# Editing a minibinder against dihydrofolate reductase

Target, dihydrofolate reductase from Mycoplasma genitalium: MLIAIWAMTQEGLIGNNNTLPWMIKQELAHFKKTTLFQALLMGRKTYESLPKVFEKRTIFLLSKDQNYRFEEKGSEVKVINDFWPLIKSYQANKEKDLFICGGKSVYEQTINECDQLIVSIIKKKYKGDQFLKVDLSKFVLNEVVEFEEFNVNYYRKKQQ

Starting minibinder: NDWDERELHKILQQLFDVIYKSLDRDKMRDLVREMMKIVRASKSSKAPRLMKILNELLDLIDNSTDDDKVFRKKMQDLANDFFDVAFN

Co-folded model of the target and the binder:
Amino acid sequence: MLIAIWAMTQEGLIGNNNTLPWMIKQELAHFKKTTLFQALLMGRKTYESLPKVFEKRTIFLLSKDQNYRFEEKGSEVKVINDFWPLIKSYQANKEKDLFICGGKSVYEQTINECDQLIVSIIKKKYKGDQFLKVDLSKFVLNEVVEFEEFNVNYYRKKQQ
Amino acid sequence: NDWDERELHKILQQLFDVIYKSLDRDKMRDLVREMMKIVRASKSSKAPRLMKILNELLDLIDNSTDDDKVFRKKMQDLANDFFDVAFN
Repeated sequence: MLIAIWAMTQEGLIGNNNTLPWMIKQELAHFKKTTLFQALLMGRKTYESLPKVFEKRTIFLLSKDQNYRFEEKGSEVKVINDFWPLIKSYQANKEKDLFICGGKSVYEQTINECDQLIVSIIKKKYKGDQFLKVDLSKFVLNEVVEFEEFNVNYYRKKQQ
Repeated sequence: NDWDERELHKILQQLFDVIYKSLDRDKMRDLVREMMKIVRASKSSKAPRLMKILNELLDLIDNSTDDDKVFRKKMQDLANDFFDVAFN
């Protein structure tokens, strides 16, 4: 399955100057728990924002520079320059999951291909420069898990 | 590490679910004791630190008089610390 995971404010803010505008330990913990032992697709900026130690995932790192030097974080990293062959591979195999972890451009191009969305909604307002606007009309909200500082909304694609 | 990481992760996810949903102390105690059995049998260098966290979890489960909001927060923080030590 294809699963997009991200965090945003109620206004759709996802970043400020290539970093998160917030630091919410429980939201980071949610991301860590959800992605453990999984395959992840992410861009360079998302990878660079990950914790210093981030083990036991397979990370498909989107970069046009195949010689990009990345900080080792303890997970297997596979540098790719095109995510569409990867997306198609995981669409053809329902027994394996690929987690779409951003950034903005990757979400915007891939959300309509996702089977599930896992969206943290941050309760406080923050200032920033990166907003994600997505059309959720093809998805049904299946579950909300409430935390003090955020909620996690689980969406599934509408069945046809 | 010489434990079954996927089994330990599964039990920990069940603990998070109970902490979030019901705060059922008997069920949380049982899950923490299952994790203790796995960690205690391990020769991992992480085992002493993990056992300390699990003992702190049991102490909260057995002795805390905090209201549910404060108790849940403390349980979540310790369970997250356990996750970070065990898997990162």

All structures and binding changes here are computational predictions, none confirmed by measurement.

## Trial 1: Asn80→Phe

Asn80, on the binder's helix 4, only grazes target Ala29 and Lys33. Here's what Asn80→Phe does to this binder: it raises predicted affinity, and the variant becomes the working design.

Phe80 rests against target Gln26, Ala29, His30, Lys33 and Phe147, probably filling space that asparagine leaves open. Binder Lys73 gains a salt bridge to target Glu148, and binder Gln76 trades a hydrogen bond with target Gln26 for contact with Phe147.

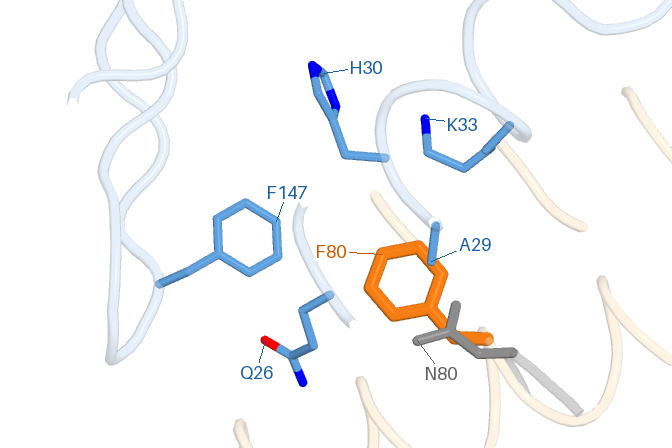
Asn80→Phe, with the old side chain gray, the new one orange, and target Gln26, Ala29, His30, Lys33 and Phe147 blue. Only one of the repeated predictions is pictured each time, with dashes for its possible hydrogen bonds; the text counts only contacts that most of the models share.

## Trial 2: His9→Tyr/Lys73→Gln

Binder His9, on helix 1, hydrogen-bonds to the target's Lys33 backbone and lies against Leu36 and Phe37, while binder Lys73 pairs with target Glu148. In simulations, the His9→Tyr/Lys73→Gln variant binds about as favorably as the working design, which stays.

Tyr9 reproduces histidine's contacts. Gln73 gives up the salt bridge and just brushes target Gln26, suggesting that this charge pair is dispensable.

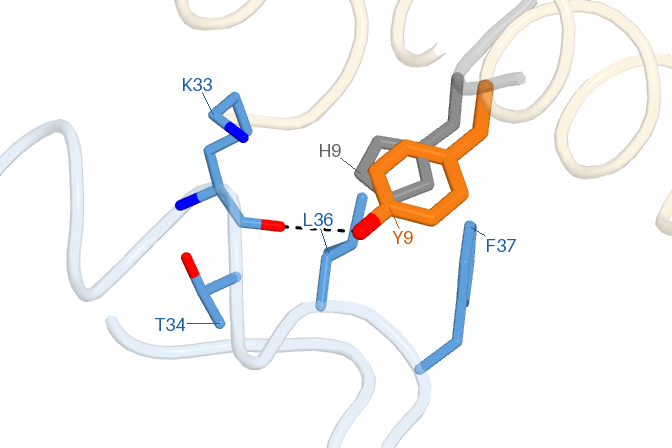
His9→Tyr beside target Lys33, Thr34, Leu36 and Phe37.

## Trial 3: Phe16→Glu/Asp77→His

Binder Phe16 (helix 1) leans on target Lys33, and binder Asp77 (helix 4) hydrogen-bonds to target Gln26. Phe16→Glu/Asp77→His is predicted to be detrimental to binding and is dropped.

No reliable pose emerges. Glutamate may cover lysine's hydrocarbon stem less well than a ring does, but either edit could be responsible.

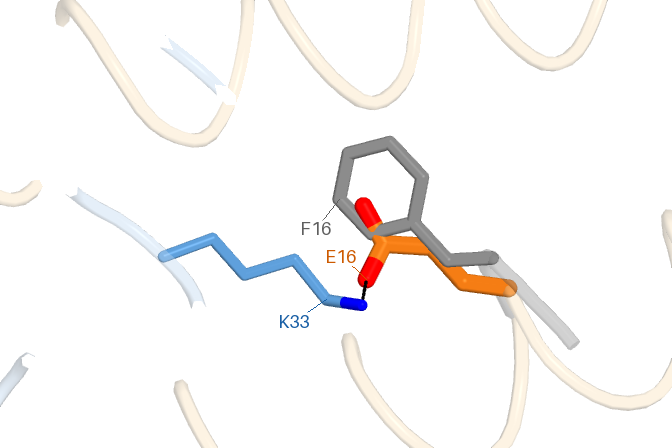
Phe16→Glu beside target Lys33.

## Trial 4: Glu5→Asp/Phe87→Leu

Binder Glu5 (helix 1) touches target Phe37 and forms a salt bridge with Lys56. Binder Phe87 (helix 4) sits against target Leu36 and Phe37. Glu5→Asp/Phe87→Leu leaves predicted affinity about unchanged and is not kept.

Asp5 preserves the bridge, and Leu87 exchanges the ring's packing for a backbone hydrogen bond to target Lys56. Binder Asn88 gains contacts with target Lys32 and Arg57, while binder Lys21 loses its bridge to target Glu143. These shifts may cancel.

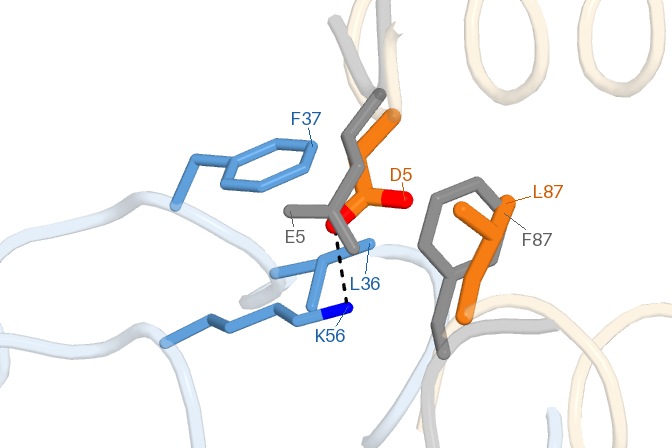
Glu5→Asp/Phe87→Leu with target Leu36, Phe37 and Lys56.

## Trial 5: His9→Tyr/Tyr20→Phe/Lys21→Ile

On binder helix 1, His9 meets target Lys33, Leu36 and Phe37. Binder Tyr20 hydrogen-bonds to the target's Val144 backbone and touches Val144 and Val145, and binder Lys21 pairs with target Glu143. In simulations, the triple variant binds far less favorably than the working design and is discarded.

Its placement is uncertain. Since Tyr9 is tolerated in trial 2, suspicion falls on removing the hydroxyl at position 20 and the neighboring charge.

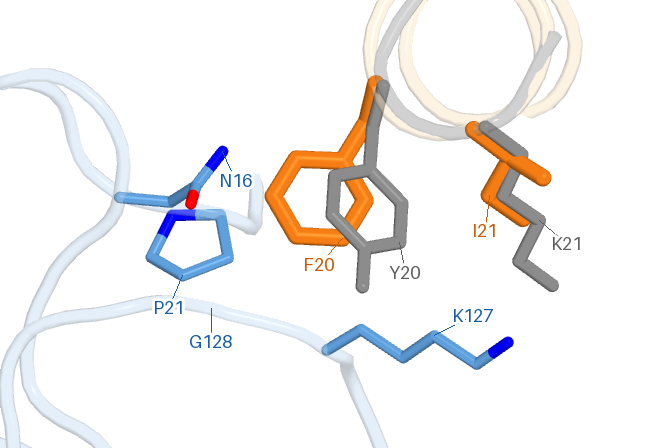
Tyr20→Phe/Lys21→Ile, with the old binder overlaid on the new pose, near target Asn16, Pro21, Lys127 and Gly128.

## Trial 6: Tyr20→Phe/Lys73→Glu

Binder Tyr20 hydrogen-bonds to the target's Val144 backbone, and binder Lys73 bridges to target Glu148. Relative to the working design, Tyr20→Phe/Lys73→Glu is expected to harm binding, so it is set aside.

The modelled complex is too uncertain to supply contacts. Phenylalanine lacks the bonding hydroxyl, and Glu73 could repel target Glu148; either might contribute.

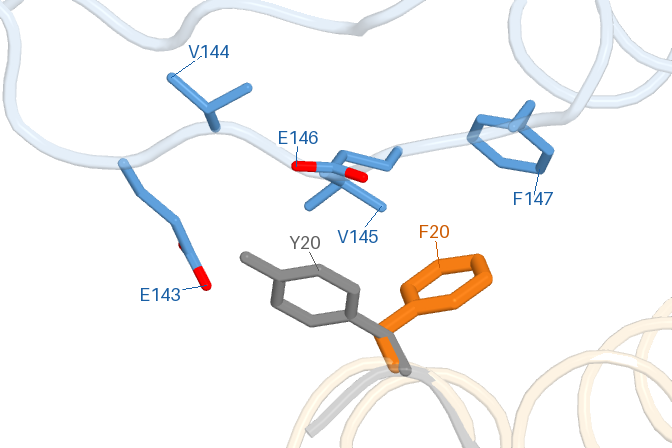
Tyr20→Phe beside target Glu143 through Phe147.

## Trial 7: Glu5→Asp/Phe80→Asp

Binder Glu5 meets target Phe37 and Lys56, while binder Phe80 nestles among target Gln26, Ala29, His30, Lys33 and Phe147. Putting aspartate at both positions lowers predicted affinity, and the working design stands.

Asp5 retains its salt bridge. Asp80 gains one with target Lys33 but packs only against Ala29, and binder His9 and Lys21 lose their polar links to the target. The new charge pair probably cannot replace the ring's broad contact, though that edit is not isolated.

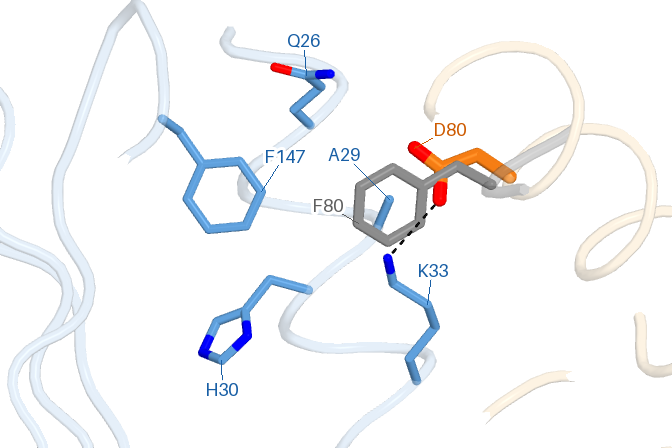
Phe80→Asp among target Gln26, Ala29, His30, Lys33 and Phe147.

## Trial 8: Lys27→Arg

Binder Lys27, on helix 2, has no lasting contact with the target. In simulations, the Lys27→Arg variant binds about as favorably as the working design and is not adopted.

Arginine makes no lasting contact either, so keeping the charge at a site outside the interface plausibly changes little.

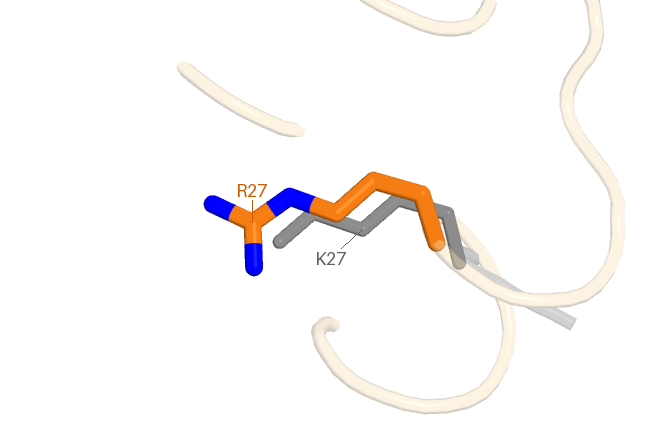
Lys27→Arg, with no target residue near enough to draw.

## Trial 9: His9→Lys/Tyr20→Leu/Asn88→Trp

Binder His9 engages target Lys33, Leu36 and Phe37, and binder Tyr20 engages target Val144 and Val145. Asn88, the binder's last residue, skims target Lys32 and Val53. The three edits together are predicted to be strongly detrimental to binding and are dropped.

No dependable pose explains this. Lys9 might be repelled by the target's nearby lysines, but the lost tyrosine or bulky tryptophan could also matter.

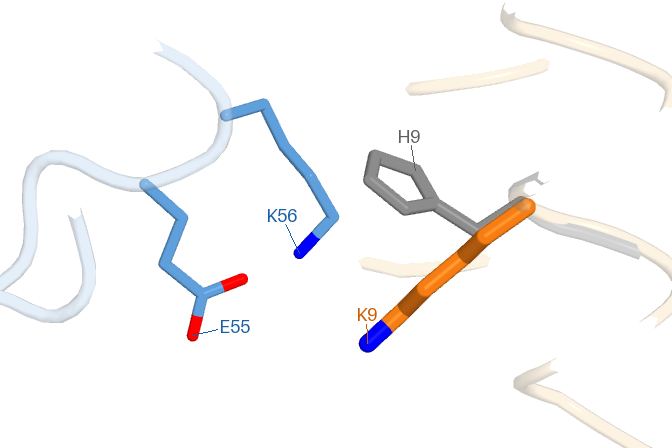
His9→Lys, with the old binder superimposed on the new pose, near target Glu55 and Lys56.

## Trial 10: Glu5→Asp/Gln76→Asn

Binder Glu5 pairs with target Lys56, and binder Gln76 (helix 4) rests on target Phe147. Here's what shortening each by one carbon does: it lowers predicted affinity, so neither edit is kept.

The new contacts are unresolved. Asp5 keeps its bridge in earlier trials, which hints that Asn76's shorter reach is the problem.

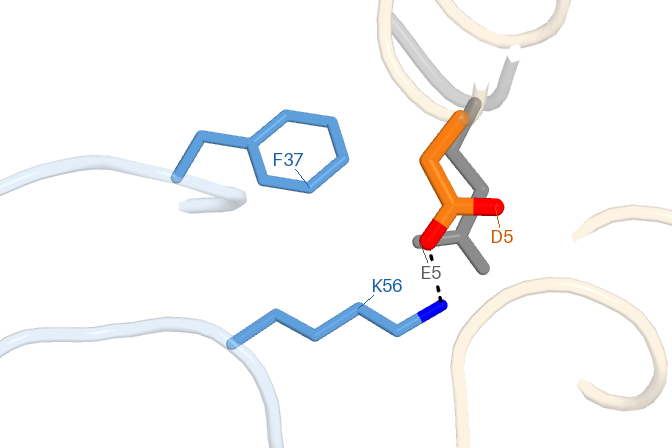
Glu5→Asp beside target Phe37 and Lys56.

## Trial 11: Lys73→Gln

Binder Lys73 lies against target Glu148 and pairs with its charge. In simulations, the Lys73→Gln variant binds about as favorably as the working design, which is retained.

Gln73 hydrogen-bonds to target Gln26 instead, apparently an even exchange for the salt bridge.

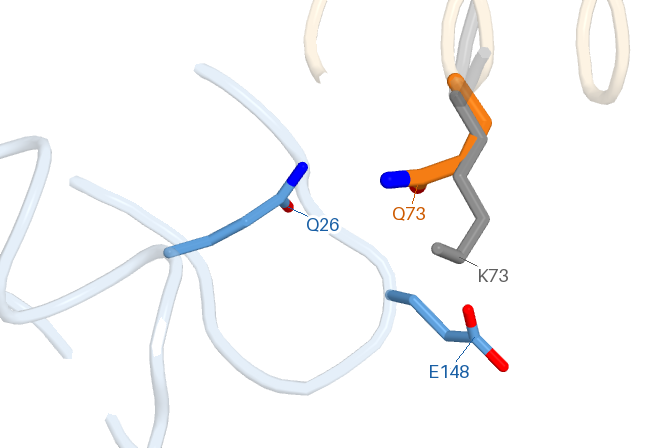
Lys73→Gln with target Gln26 and Glu148.

## Trial 12: Arg6→Ala/Lys73→Arg/Ala86→Tyr

Binder Arg6 (helix 1) lies on target Phe37, binder Lys73 pairs with target Glu148, and binder Ala86 (helix 4) scarcely reaches target Lys56. This set of edits is expected to be very harmful to binding and is rejected.

The binder cannot be placed reliably. Arg73 conserves the charge, so lost packing at position 6 or crowding at 86 seems the likelier cause.

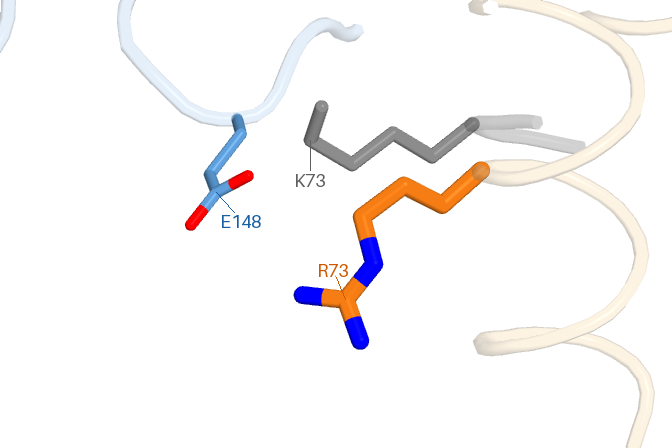
Lys73→Arg beside target Glu148.

## Trial 13: His9→Tyr/Lys73→Gln/Phe87→Leu

Binder His9 and Phe87 both touch target Leu36 and Phe37, with the histidine also bonding to the Lys33 backbone. Binder Lys73 bridges to target Glu148. Together, the three edits raise predicted affinity, and all enter the working design.

Tyr9 keeps histidine's contacts, Gln73 hydrogen-bonds to target Glu148, and Leu87 makes a backbone hydrogen bond to target Lys56. Only Leu87 separates this variant from trial 2, yet it brings no gain alongside Asp5 in trial 4, so its benefit seems to depend on the accompanying edits.

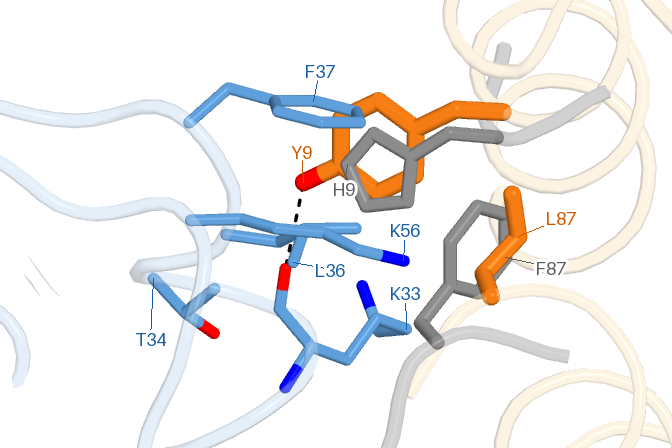
His9→Tyr/Phe87→Leu with target Lys33, Thr34, Leu36, Phe37 and Lys56.

## Trial 14: Tyr9→Gln/Phe80→Met/Leu87→Asp

Binder Tyr9 covers target Leu36 and Phe37, binder Phe80 contacts target Ala29, His30, Lys33 and Phe147, and binder Leu87 bonds to target Lys56. In simulations, the triple variant binds far less favorably than the working design and is discarded.

There is no trustworthy pose to inspect. Removing both aromatic rings may strip away too much packing, though Asp87 could share the blame.

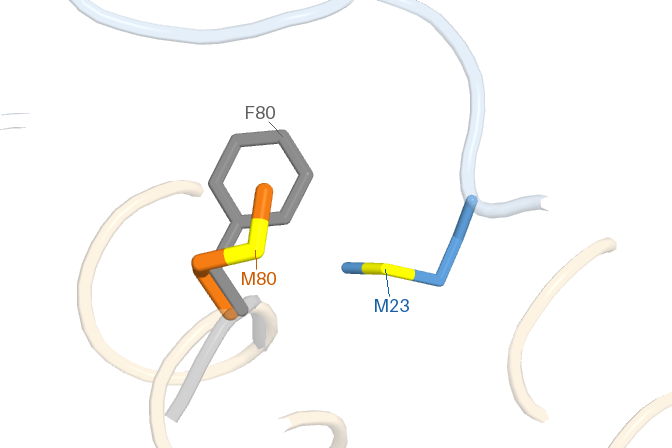
Phe80→Met, with the old binder overlaid on the new pose, near target Met23.

## Trial 15: Lys10→Arg/Tyr20→Asn

On binder helix 1, Lys10 has no persistent target contact, and Tyr20 now rests on target Val145 and Phe147. Lys10→Arg/Tyr20→Asn is predicted to be strongly beneficial for binding, and both edits are carried forward.

Arg10 also lacks a steady partner, and Asn20 touches only target Val145. Elsewhere, binder Tyr9 and Gln73 gain packing against target Lys33 and Glu148, respectively, and binder Gln76 hydrogen-bonds to the target's Glu146 backbone. A small polar residue at 20 may let the helices settle better, but neither edit is tested alone.

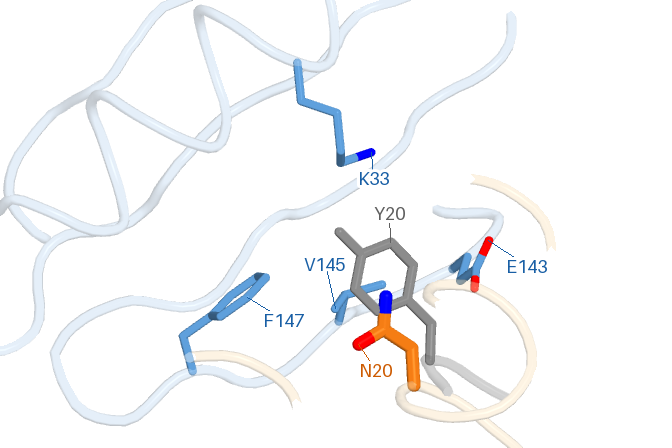
Tyr20→Asn with target Lys33, Glu143, Val145 and Phe147.

## The resulting design

The best design overall carries His9→Tyr/Lys10→Arg/Tyr20→Asn/Lys73→Gln/Asn80→Phe/Phe87→Leu. It has a confidently modelled interface and is predicted to bind far better than the start.

Final sequence: NDWDERELYRILQQLFDVINKSLDRDKMRDLVREMMKIVRASKSSKAPRLMKILNELLDLIDNSTDDDKVFRQKMQDLAFDFFDVALN

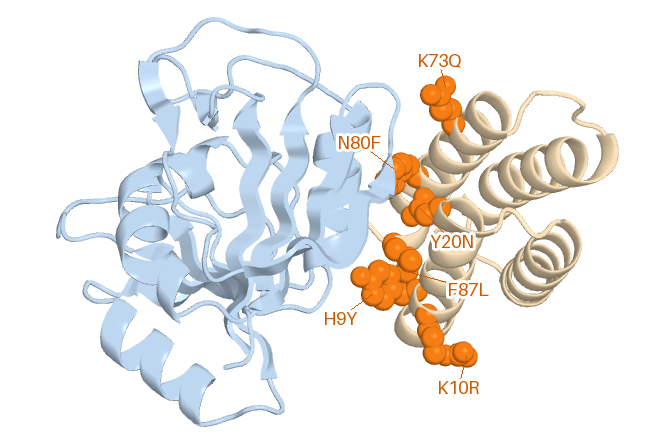
The final complex, with the target pale blue, the binder pale orange, and side chains that differ from the start as orange spheres.

## What this target wants from a binder

The predictions favor aromatic packing from binder helices 1 and 4 against the target's Gln26–Phe37 stretch. Phe80 has the clearest support, reaching both that stretch and target Phe147. Binder position 9 suits tyrosine or histidine, which combine a ring with a hydrogen bond to the target backbone. Binder Phe16 and the untested Phe83 cover target Lys33, while binder Arg6 covers target Phe37.

Around this core, the favored design is largely polar. Binder Glu5, Lys21 and Asp81 pair with target Lys56, Glu143 and Lys25, respectively, and binder Gln76 and Asp77 supply hydrogen bonds. On the binder, position 73 accepts lysine or glutamine, Leu87 is favored alongside Tyr9 and Gln73, and Asn20 alongside Arg10.

The predictions discourage acids at binder positions 16, 73, 80 and 87, lysine or glutamine at 9, phenylalanine or leucine at 20, shorter side chains at 6 and 76, and bulky rings at 86 and 88. Each warning comes from combined edits, so none is established for a single position.